Target, an RpiR family transcriptional regulator from Eubacteriales: MDENNKKQQNAFSLKGFNITSSLLAIINNSNEDDINYVLANYLLERIDILDKISIYDVIDYCYVSRSTIHRFVKSIGFESFTHMKDNIRHMRVHTRAFIDFVNQSSFHDYIMNSMVDMLTDINDTIDQQNIELLVDLIKSSRNVVILNYDTSSSSAKEFQLEMTSLGRLIKLVTNISGNTGILPALTEDDLLITCSASGNYAIATKDDVKDVKARKFLITLNHAKQFEEYYDTIIFLSDKFQSCDYISNGMQNVYTRYGINYFFDLLFNRYVQKYIIDR

Starting minibinder: DDDDDDDDSSAGVMKKIYNRNVKRVVDLFEEIDSLPDDDAGKKKREELAVMAYNISKANLTFQ

This is the structural model for those sequences.
């Protein structure tokens, strides 16, 4: 496969399972001079009326050919311009959920109480022996790699910056298709930490992780037994979410957004205490 | 959705999970829309709306 085909086939970061995520990946990872940026930006600015935009509207505004649009649409994982436009219905489903929630209750009280309950739950659930082991492995391992899906990786990026600023480089893999060499090259001297609150990304990446030789940790809410098959240690943030069938229904969003950050702060401060202060 | 057997890659699995969660939210709306306007129905509607919210927030960011 030549170099041009590799560049085109490395569009996994552009292949979303919803149109908004796919288009945002393009504008966040490319420049205004890129035709893909121009197309993505045009569509994003009109996301709320996307089902009313014709291919001719795009041609006229963006100064592109129909074939360019078809190539763009296929590169982000849709069969056609019409298929891409139909995906907007998924976004509208979620928008109704946001509207209904705000209309049915006080979101202030719900979010605040959920955060307080979540912090208490994490503190009661976390096994301090696993925190100690993980902190020790972060110090002692040759390479430390965090695997985390891109759109939920903000906590991992903050941890990476903080730890690297202390002199402990942490590598972060957020696009597993684009980083095909990093995980297979790890050895028994290395540490892999997969952060997957729902467990969905851990399930999706099983074939990429199962043969990795590093010591493997999973940080999750998901108590599915299958993870024991390919992770050496599983750190559960909660015992409230006992099956993957209920992760989406029973998982409170605050764990994935705020609880993961809190967990990484516990790791960071214990590392500082043990290896920066107590040296 | 009929493409659930086509792609076992990580991207394909995540697309299936994303689509399944959209379906779950749609099913929640069907239940919400079927509830009576009495006090029990209003309380149940609130509970289901919170669930749809949490699924939607997680699904859009993919946690």
């Amino acid at each position: 496969m030549d170099e041009n085909n590799k560049k085109q086939q490395n569009a996994f970061s552009l292949k979303g399972f919803n149109i908004t995520s796919s288009l945002l990946a393009i504008i966040n990872n490319s420049n205004e001079d890129d035709i893909n940026y121009v197309l993505a930006n045009y569509l994003l600015e009109r996301i709320d009326i996307l089902d009313k935009i014709s291919i001719y509207d795009v041609i006229d505004y963006c100064y592109v050919s129909r074939s360019t649009i078809h190539r763009f649409v296929k590169s982000i994982g849709f069969e056609s311009f019409t298929h891409m436009k139909d995906n907007i219905r998924h976004m509208r489903v979620h928008t109704r959920a946001f509207i209904d929630f705000v209309n049915q209750s006080s979101f202030h009280d719900y979010i605040m109480n959920s955060m307080v309950d979540m912090l208490t739950d994490i503190n009661d659930t976390i096994d301090q022996q696993n925190i100690e082991l993980l902190v020790d492995l972060i110090k002692s391992s040759r390479n430390v790699v965090i695997l985390n899906y891109d759109t939920s990786s903000s906590s991992a990026k903050e941890f990476q910056l903080e730890m690297t600023s202390l002199g402990r480089l942490i590598k972060l893999v957020t696009n597993i298709s684009g980083n095909t060499g990093i995980l297979p090259a790890l050895t028994e001297d290395d540490l892999l930490i997969t952060c997957s609150a729902s467990g969905n990304y851990a399930i999706a990446t099983k074939d990429d992780v199962k043969d990795v030789k590093a010591r493997k940790f999973l940080i999750t809410l998901n108590h599915a037994k299958q993870f024991e098959e390919y992770y050496d240690t599983i750190i559960f943030l909660s015992d409230k979410f006992q099956s993957c069938d209920y992760i989406s229904n029973g998982m409170q969003n605050v764990y994935t957004r705020y609880g993961i950050n809190y967990f990484f702060d516990l790791l960071f401060n214990r590392y500082v205490q043990k290896y920066i202060i107590d040296r | 959705d009929d493409d659930d057997d086509d792609d076992d890659s990580s991207a394909g699995v995540m697309k299936k999970i994303y689509n399944r969660n959209v379906k779950r939210v749609v099913d929640l709306f069907e239940e919400i829309d079927s509830l009576p306007d009495d006090d029990a129905g209003k309380k149940k509607r609130e509970e289901l709306a919170v669930m749809a919210y949490n699924i939607s927030k997680a699904n859009l960011t993919f946690q």

The binder has two helices. The first runs past the target's Phe17, Tyr149, Ala204, Val93 and Arg96. The second meets the target's His94, Phe98, Phe101, Gln104 and Tyr110, and its tail reaches Thr151 and Thr256. All structures and binding outcomes here are computed, not measured.

## Variant 1

Mutating asparagine 21 to isoleucine, valine 22 to alanine, glutamate 46 to glutamine and serine 56 to proline is predicted to be highly detrimental. No reliable pose emerges. Binder Ser56 had hydrogen-bonded to target His94; proline cannot keep that bond and strains helices, making it one suspect among the four.

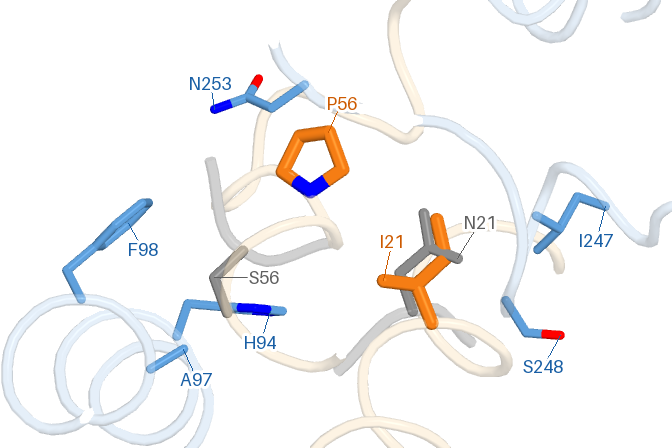
Serine 56 to proline and asparagine 21 to isoleucine, with old side chains gray, new ones orange and target residues, including His94 and Phe98, blue. The close-ups each come from a single predicted structure, whose polar contacts are dashed; the text goes by what most predictions agree on, which may be fewer bonds.

## Variant 2

Between the starting design and a variant changing glutamate 46 to aspartate and lysine 57 to glutamine, the starting design is the better predicted binder. Binder Asp46 still touches target Gln104. Binder Gln57 removes a like charge near target Arg257 and hydrogen-bonds to Thr256, but leaves Phe98. Lysine's long hydrocarbon stem against that ring may matter more than the repulsion.

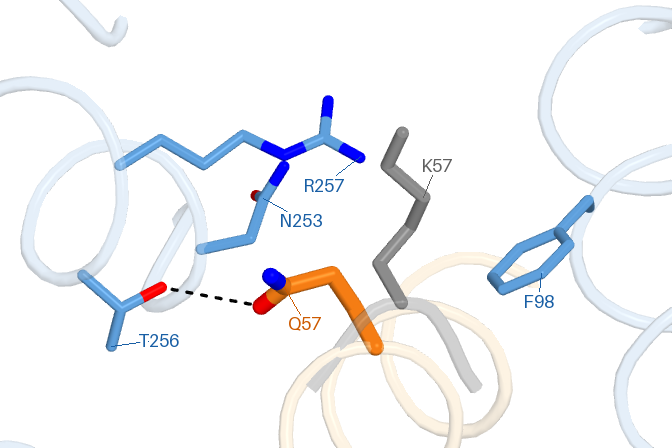
Lysine 57 to glutamine, with target Phe98, Asn253, Thr256 and Arg257.

## Variant 3

With methionine 14 to valine and tyrosine 53 to glutamate, the model expects a much weaker binder and cannot place it confidently. Binder Met14 had nestled against target Tyr149, Tyr201 and Ala204, and binder Tyr53 against target Phe98 and Phe101. Valine is probably too short for the first patch, and glutamate too polar for the second.

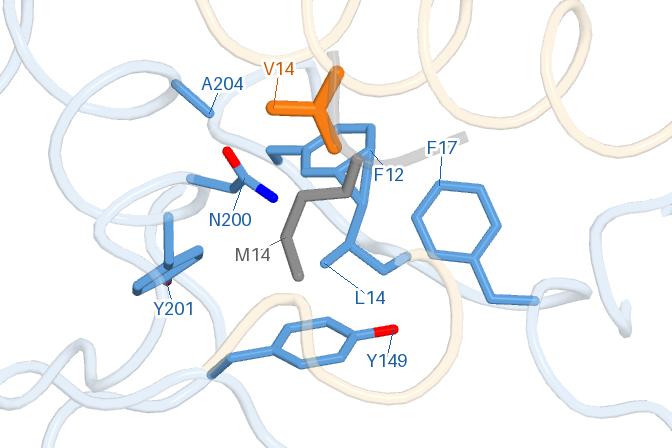
Methionine 14 to valine, with target Tyr149, Tyr201 and Ala204.

## Variant 4

Serine 10 to alanine plus glutamate 46 to lysine, versus the starting design: predicted weaker. Binder Ala10 keeps target Ala204 and adds Thr205, while binder Lys46 stays against target Gln104. Binder Phe62 slips off target Phe17, but the contacts offer no clear explanation.

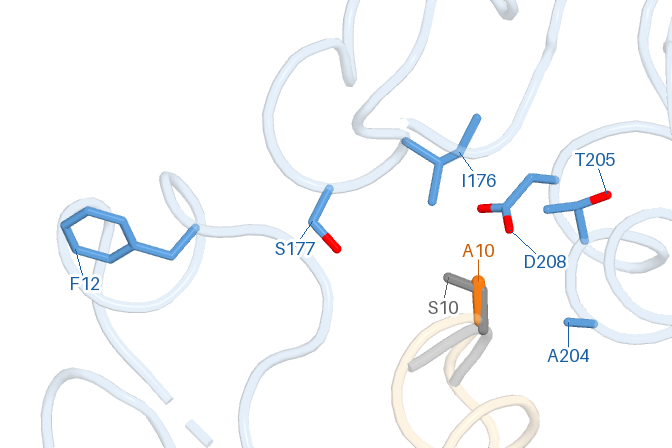
Serine 10 to alanine, with target Ala204 and Thr205.

## Variant 5

Once glutamate 46 to proline and tyrosine 53 to phenylalanine are in the sequence, predicted affinity is lower. Both keep their target partners, Gln104 for the proline and Phe98 and Phe101 for the ring. Proline may destabilize the second helix, though the lost hydroxyl could also matter.

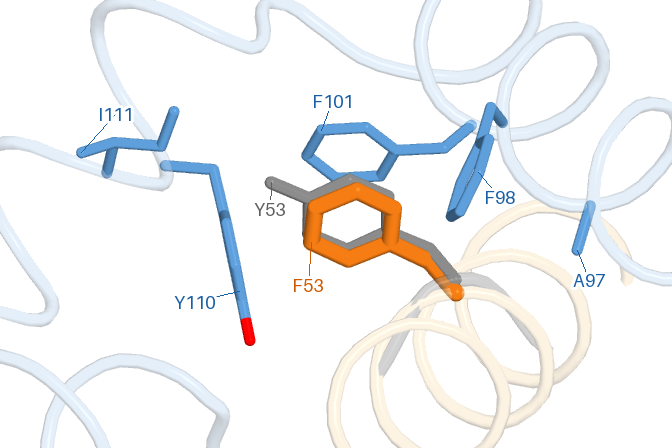
Tyrosine 53 to phenylalanine, with target Phe98 and Phe101.

## Variant 6

Against the starting design, valine 25 to threonine with lysine 57 to asparagine likely loses on predicted binding. Binder Thr25 still meets target Val93, but brings a hydroxyl to a nonpolar contact. Binder Asn57 keeps target Asn253 and loses Phe98, as glutamine did, again suggesting that length helps here.

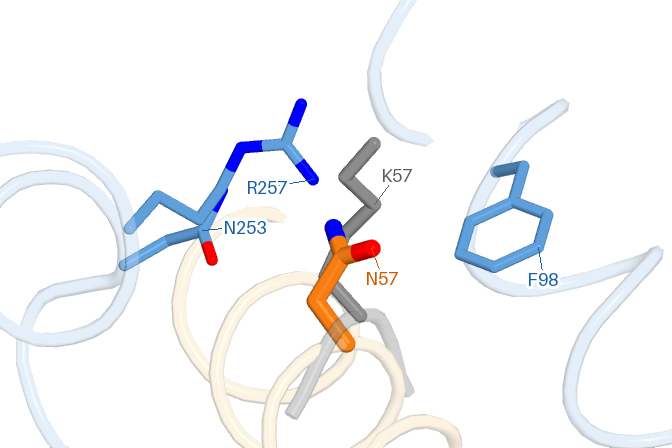
Lysine 57 to asparagine, with target Phe98, Asn253 and Arg257.

## Variant 7

Together, methionine 14 to arginine, phenylalanine 29 to tryptophan, alanine 58 to histidine and leucine 60 to serine are computed to be severely detrimental. The pose is too uncertain to read. Plausibly, arginine brings charge into Met14's aromatic surroundings, while serine cannot replace leucine's packing against target His94 and Phe98.

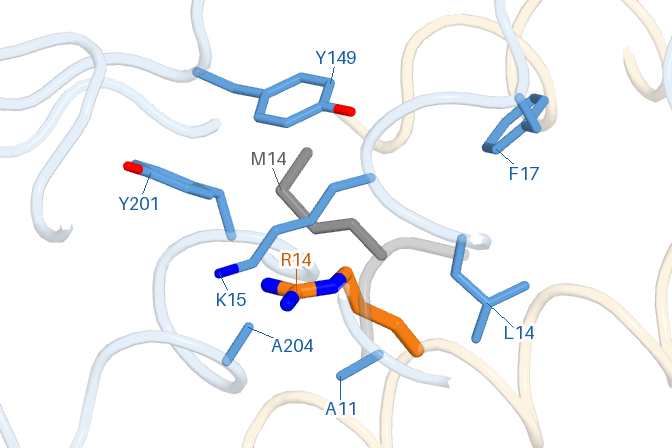
Methionine 14 to arginine, with target Phe17, Tyr149 and Tyr201.

## Variant 8

Set beside a variant carrying alanine 11 to arginine, asparagine 19 to aspartate, aspartate 33 to glutamate and leucine 60 to glycine, the starting design is predicted to bind better. Binder Glu33 preserves the salt bridge to target Arg96, and binder Asp19 remains peripheral. However, binder Arg11 gives up target Phe12, and binder Gly60 abandons target His94 and Phe98. Lost nonpolar packing may explain the decline.

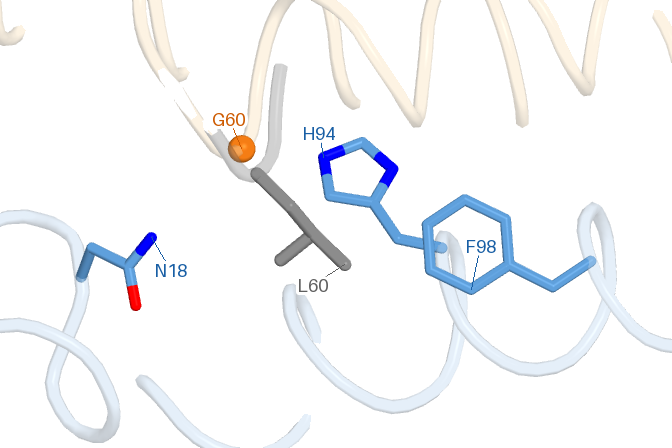
Leucine 60 to glycine, with target Asn18, His94 and Phe98.

## Variant 9

By the model's reckoning, glutamate 46 to lysine with alanine 49 to isoleucine gives a stronger binder than the starting design. Binder Lys46 stays on target Gln104. Binder Ile49 keeps alanine's target partners, Asp100 and Gln104, and also reaches Phe101. That added hydrophobic packing is a plausible cause, particularly as Lys46 also appeared in the weaker variant 4, but isoleucine is never tested alone. Both mutations carry forward in the best design so far.

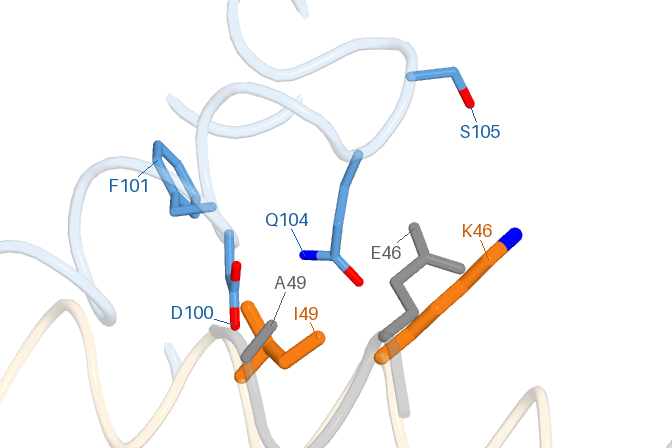
Alanine 49 to isoleucine and glutamate 46 to lysine, with target Asp100, Phe101 and Gln104.

## Variant 10

Arginine 24 to lysine, leucine 28 to glutamate, phenylalanine 29 to aspartate and asparagine 54 to arginine, versus the best design so far: predicted far weaker, with no dependable pose. Binder positions 24 and 28 had no lasting target contacts, but Phe29 covered target Arg96 and Ala97. Binder Asn54 hydrogen-bonded to target Tyr110 and the Gly250 backbone, an arrangement arginine may be too long to reproduce.

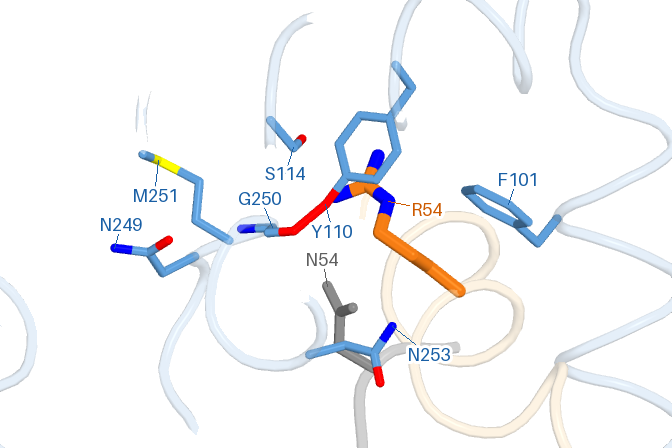
Asparagine 54 to arginine, overlaid on the earlier design's pose, with target Tyr110, Gly250 and Asn253.

## Variant 11

With alanine 11 to glutamate, valine 50 to threonine, alanine 58 to aspartate and phenylalanine 62 to leucine, predicted affinity is higher than for the best design so far. Binder Thr50 keeps target Tyr110 and trades Phe101 packing for a hydrogen bond to Gln104. Binder position 58, previously unengaged, now touches target Asn253 and hydrogen-bonds to Thr256. Binder Leu62 keeps target Tyr149 and swaps Asn200 for Phe17, while binder Glu11 only grazes the surface. The new polar pairings may help, though credit cannot be divided. All four mutations carry forward.

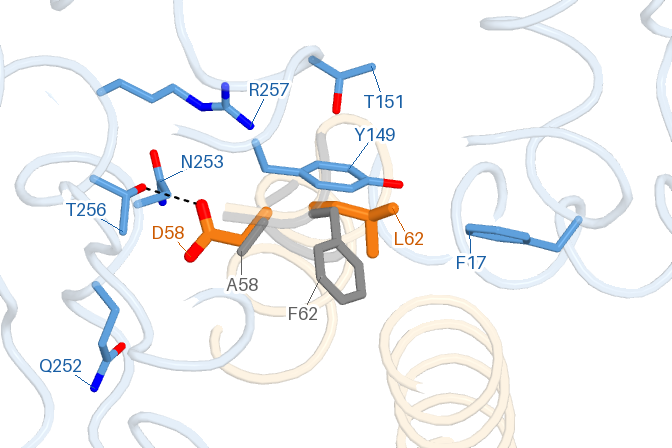
Phenylalanine 62 to leucine and alanine 58 to aspartate, with target Phe17, Tyr149, Asn253 and Thr256.

## Variant 12

Aspartate 3 to valine, tyrosine 18 to tryptophan, phenylalanine 29 to lysine and tyrosine 53 to leucine likely lose heavily to the best design so far in predicted binding. The model finds no convincing placement. Tryptophan may crowd target Phe17, lysine may repel target Arg96, and leucine may fit target Phe98 and Phe101 less well than a ring.

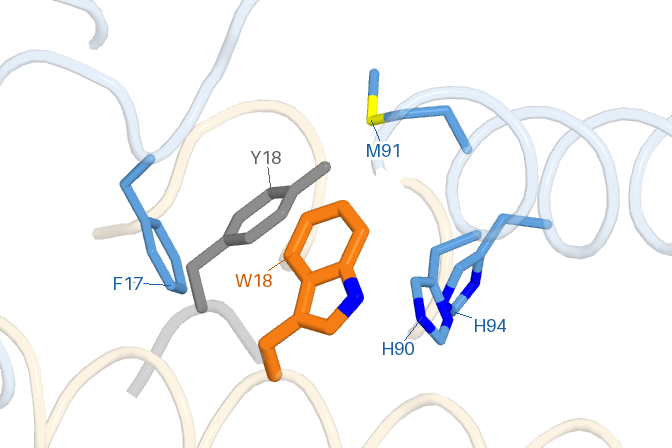
Tyrosine 18 to tryptophan, with target Phe17, His90 and His94.

## Variant 13

For predicted binding, serine 34 to alanine with methionine 51 to glutamine is about neutral. Binder position 34 stays clear of the target. Binder Met51 only brushed target Ser248, whereas Gln51 hydrogen-bonds to Asn249. A bond at the rim may merely replace one to water. Neither mutation is kept.

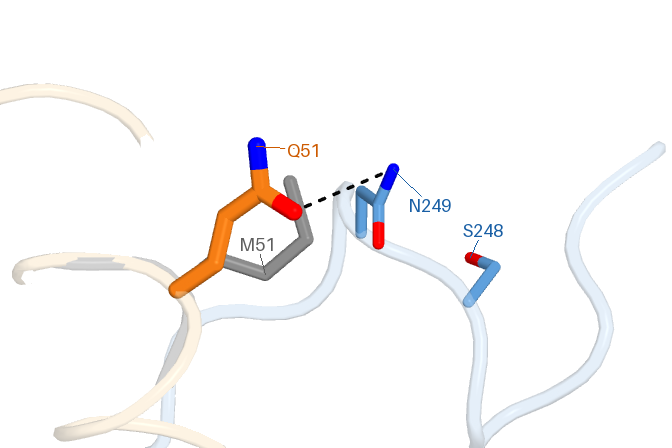
Methionine 51 to glutamine, with target Ser248 and Asn249.

## Variant 14

Compared with a variant changing aspartate 5 to alanine, isoleucine 17 to histidine, tyrosine 18 to isoleucine and asparagine 59 to proline, the best design so far is the better predicted binder. Binder His17 and Ile18 retain target Asn200 and Phe17 respectively, but binder Pro59 loses the hydrogen bond to target His94. The pose shifts, separating binder Asp58 from target Thr256 and binder Leu60 from target Phe98. Proline may be distorting the helix end.

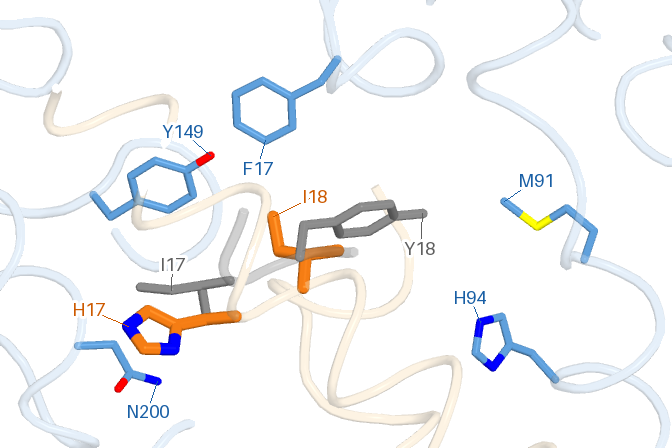
Tyrosine 18 to isoleucine and isoleucine 17 to histidine, with target Phe17 and Asn200.

## Variant 15

The model rates valine 25 to isoleucine with phenylalanine 29 to tyrosine about as good as the best design so far. Binder Ile25 stays on target Val93. Binder Tyr29 preserves the ring's packing and adds hydrogen bonds to target Asp100 and the Arg96 backbone. Meanwhile, binder Ser56 loses its bond to target His94, perhaps offsetting the gain. Neither mutation is kept.

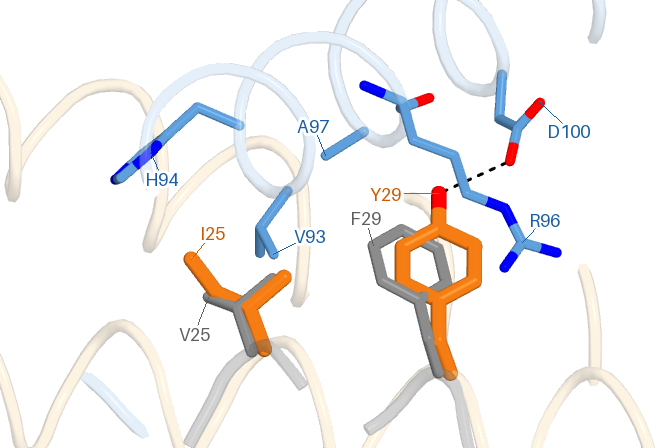
Phenylalanine 29 to tyrosine and valine 25 to isoleucine, with target Val93, Arg96 and Asp100.

## The resulting design

Variant 11, which includes the mutations of variant 9, is the best predicted binder overall: DDDDDDDDSSEGVMKKIYNRNVKRVVDLFEEIDSLPDDDAGKKKRKELITMAYNISKDNLTLQ

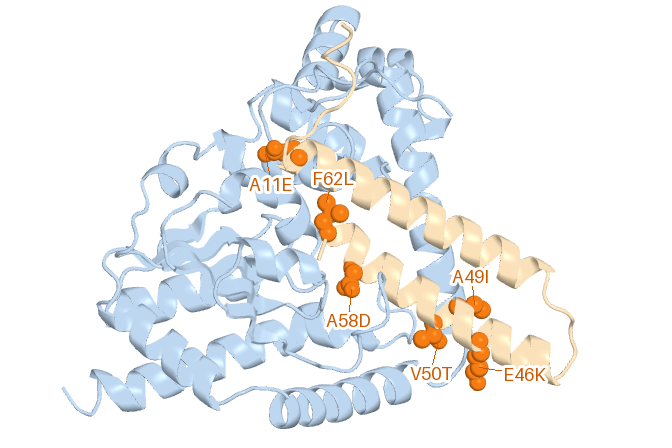
The final complex, with the target pale blue, the binder pale orange and side chains that differ from the start as orange spheres.

## What this target wants

The predictions favor nonpolar coverage of the target's aromatic patches: binder Met14 against Tyr149 and Tyr201, Ile49 against Phe101, Tyr53 against Phe98 and Phe101, Leu60 against Phe98, and Leu62 against Phe17 and Tyr149. They also favor an aromatic ring at binder position 29, valine or isoleucine at 25, and lysine's long stem at 57.

Around that packing, the favored design uses short polar side chains: binder Asp33 pairs with target Arg96, Thr50 with Gln104, Asn54 with Tyr110, Ser56 and Asn59 with His94, and Asp58 with Thr256.

The predictions discourage proline in the second helix, charge at binder positions 14, 29 or 53, and shrinking 14, 57 or 60. Extra hydrogen bonds do not guarantee a gain. Since every variant combines mutations, each single-position preference remains an inference.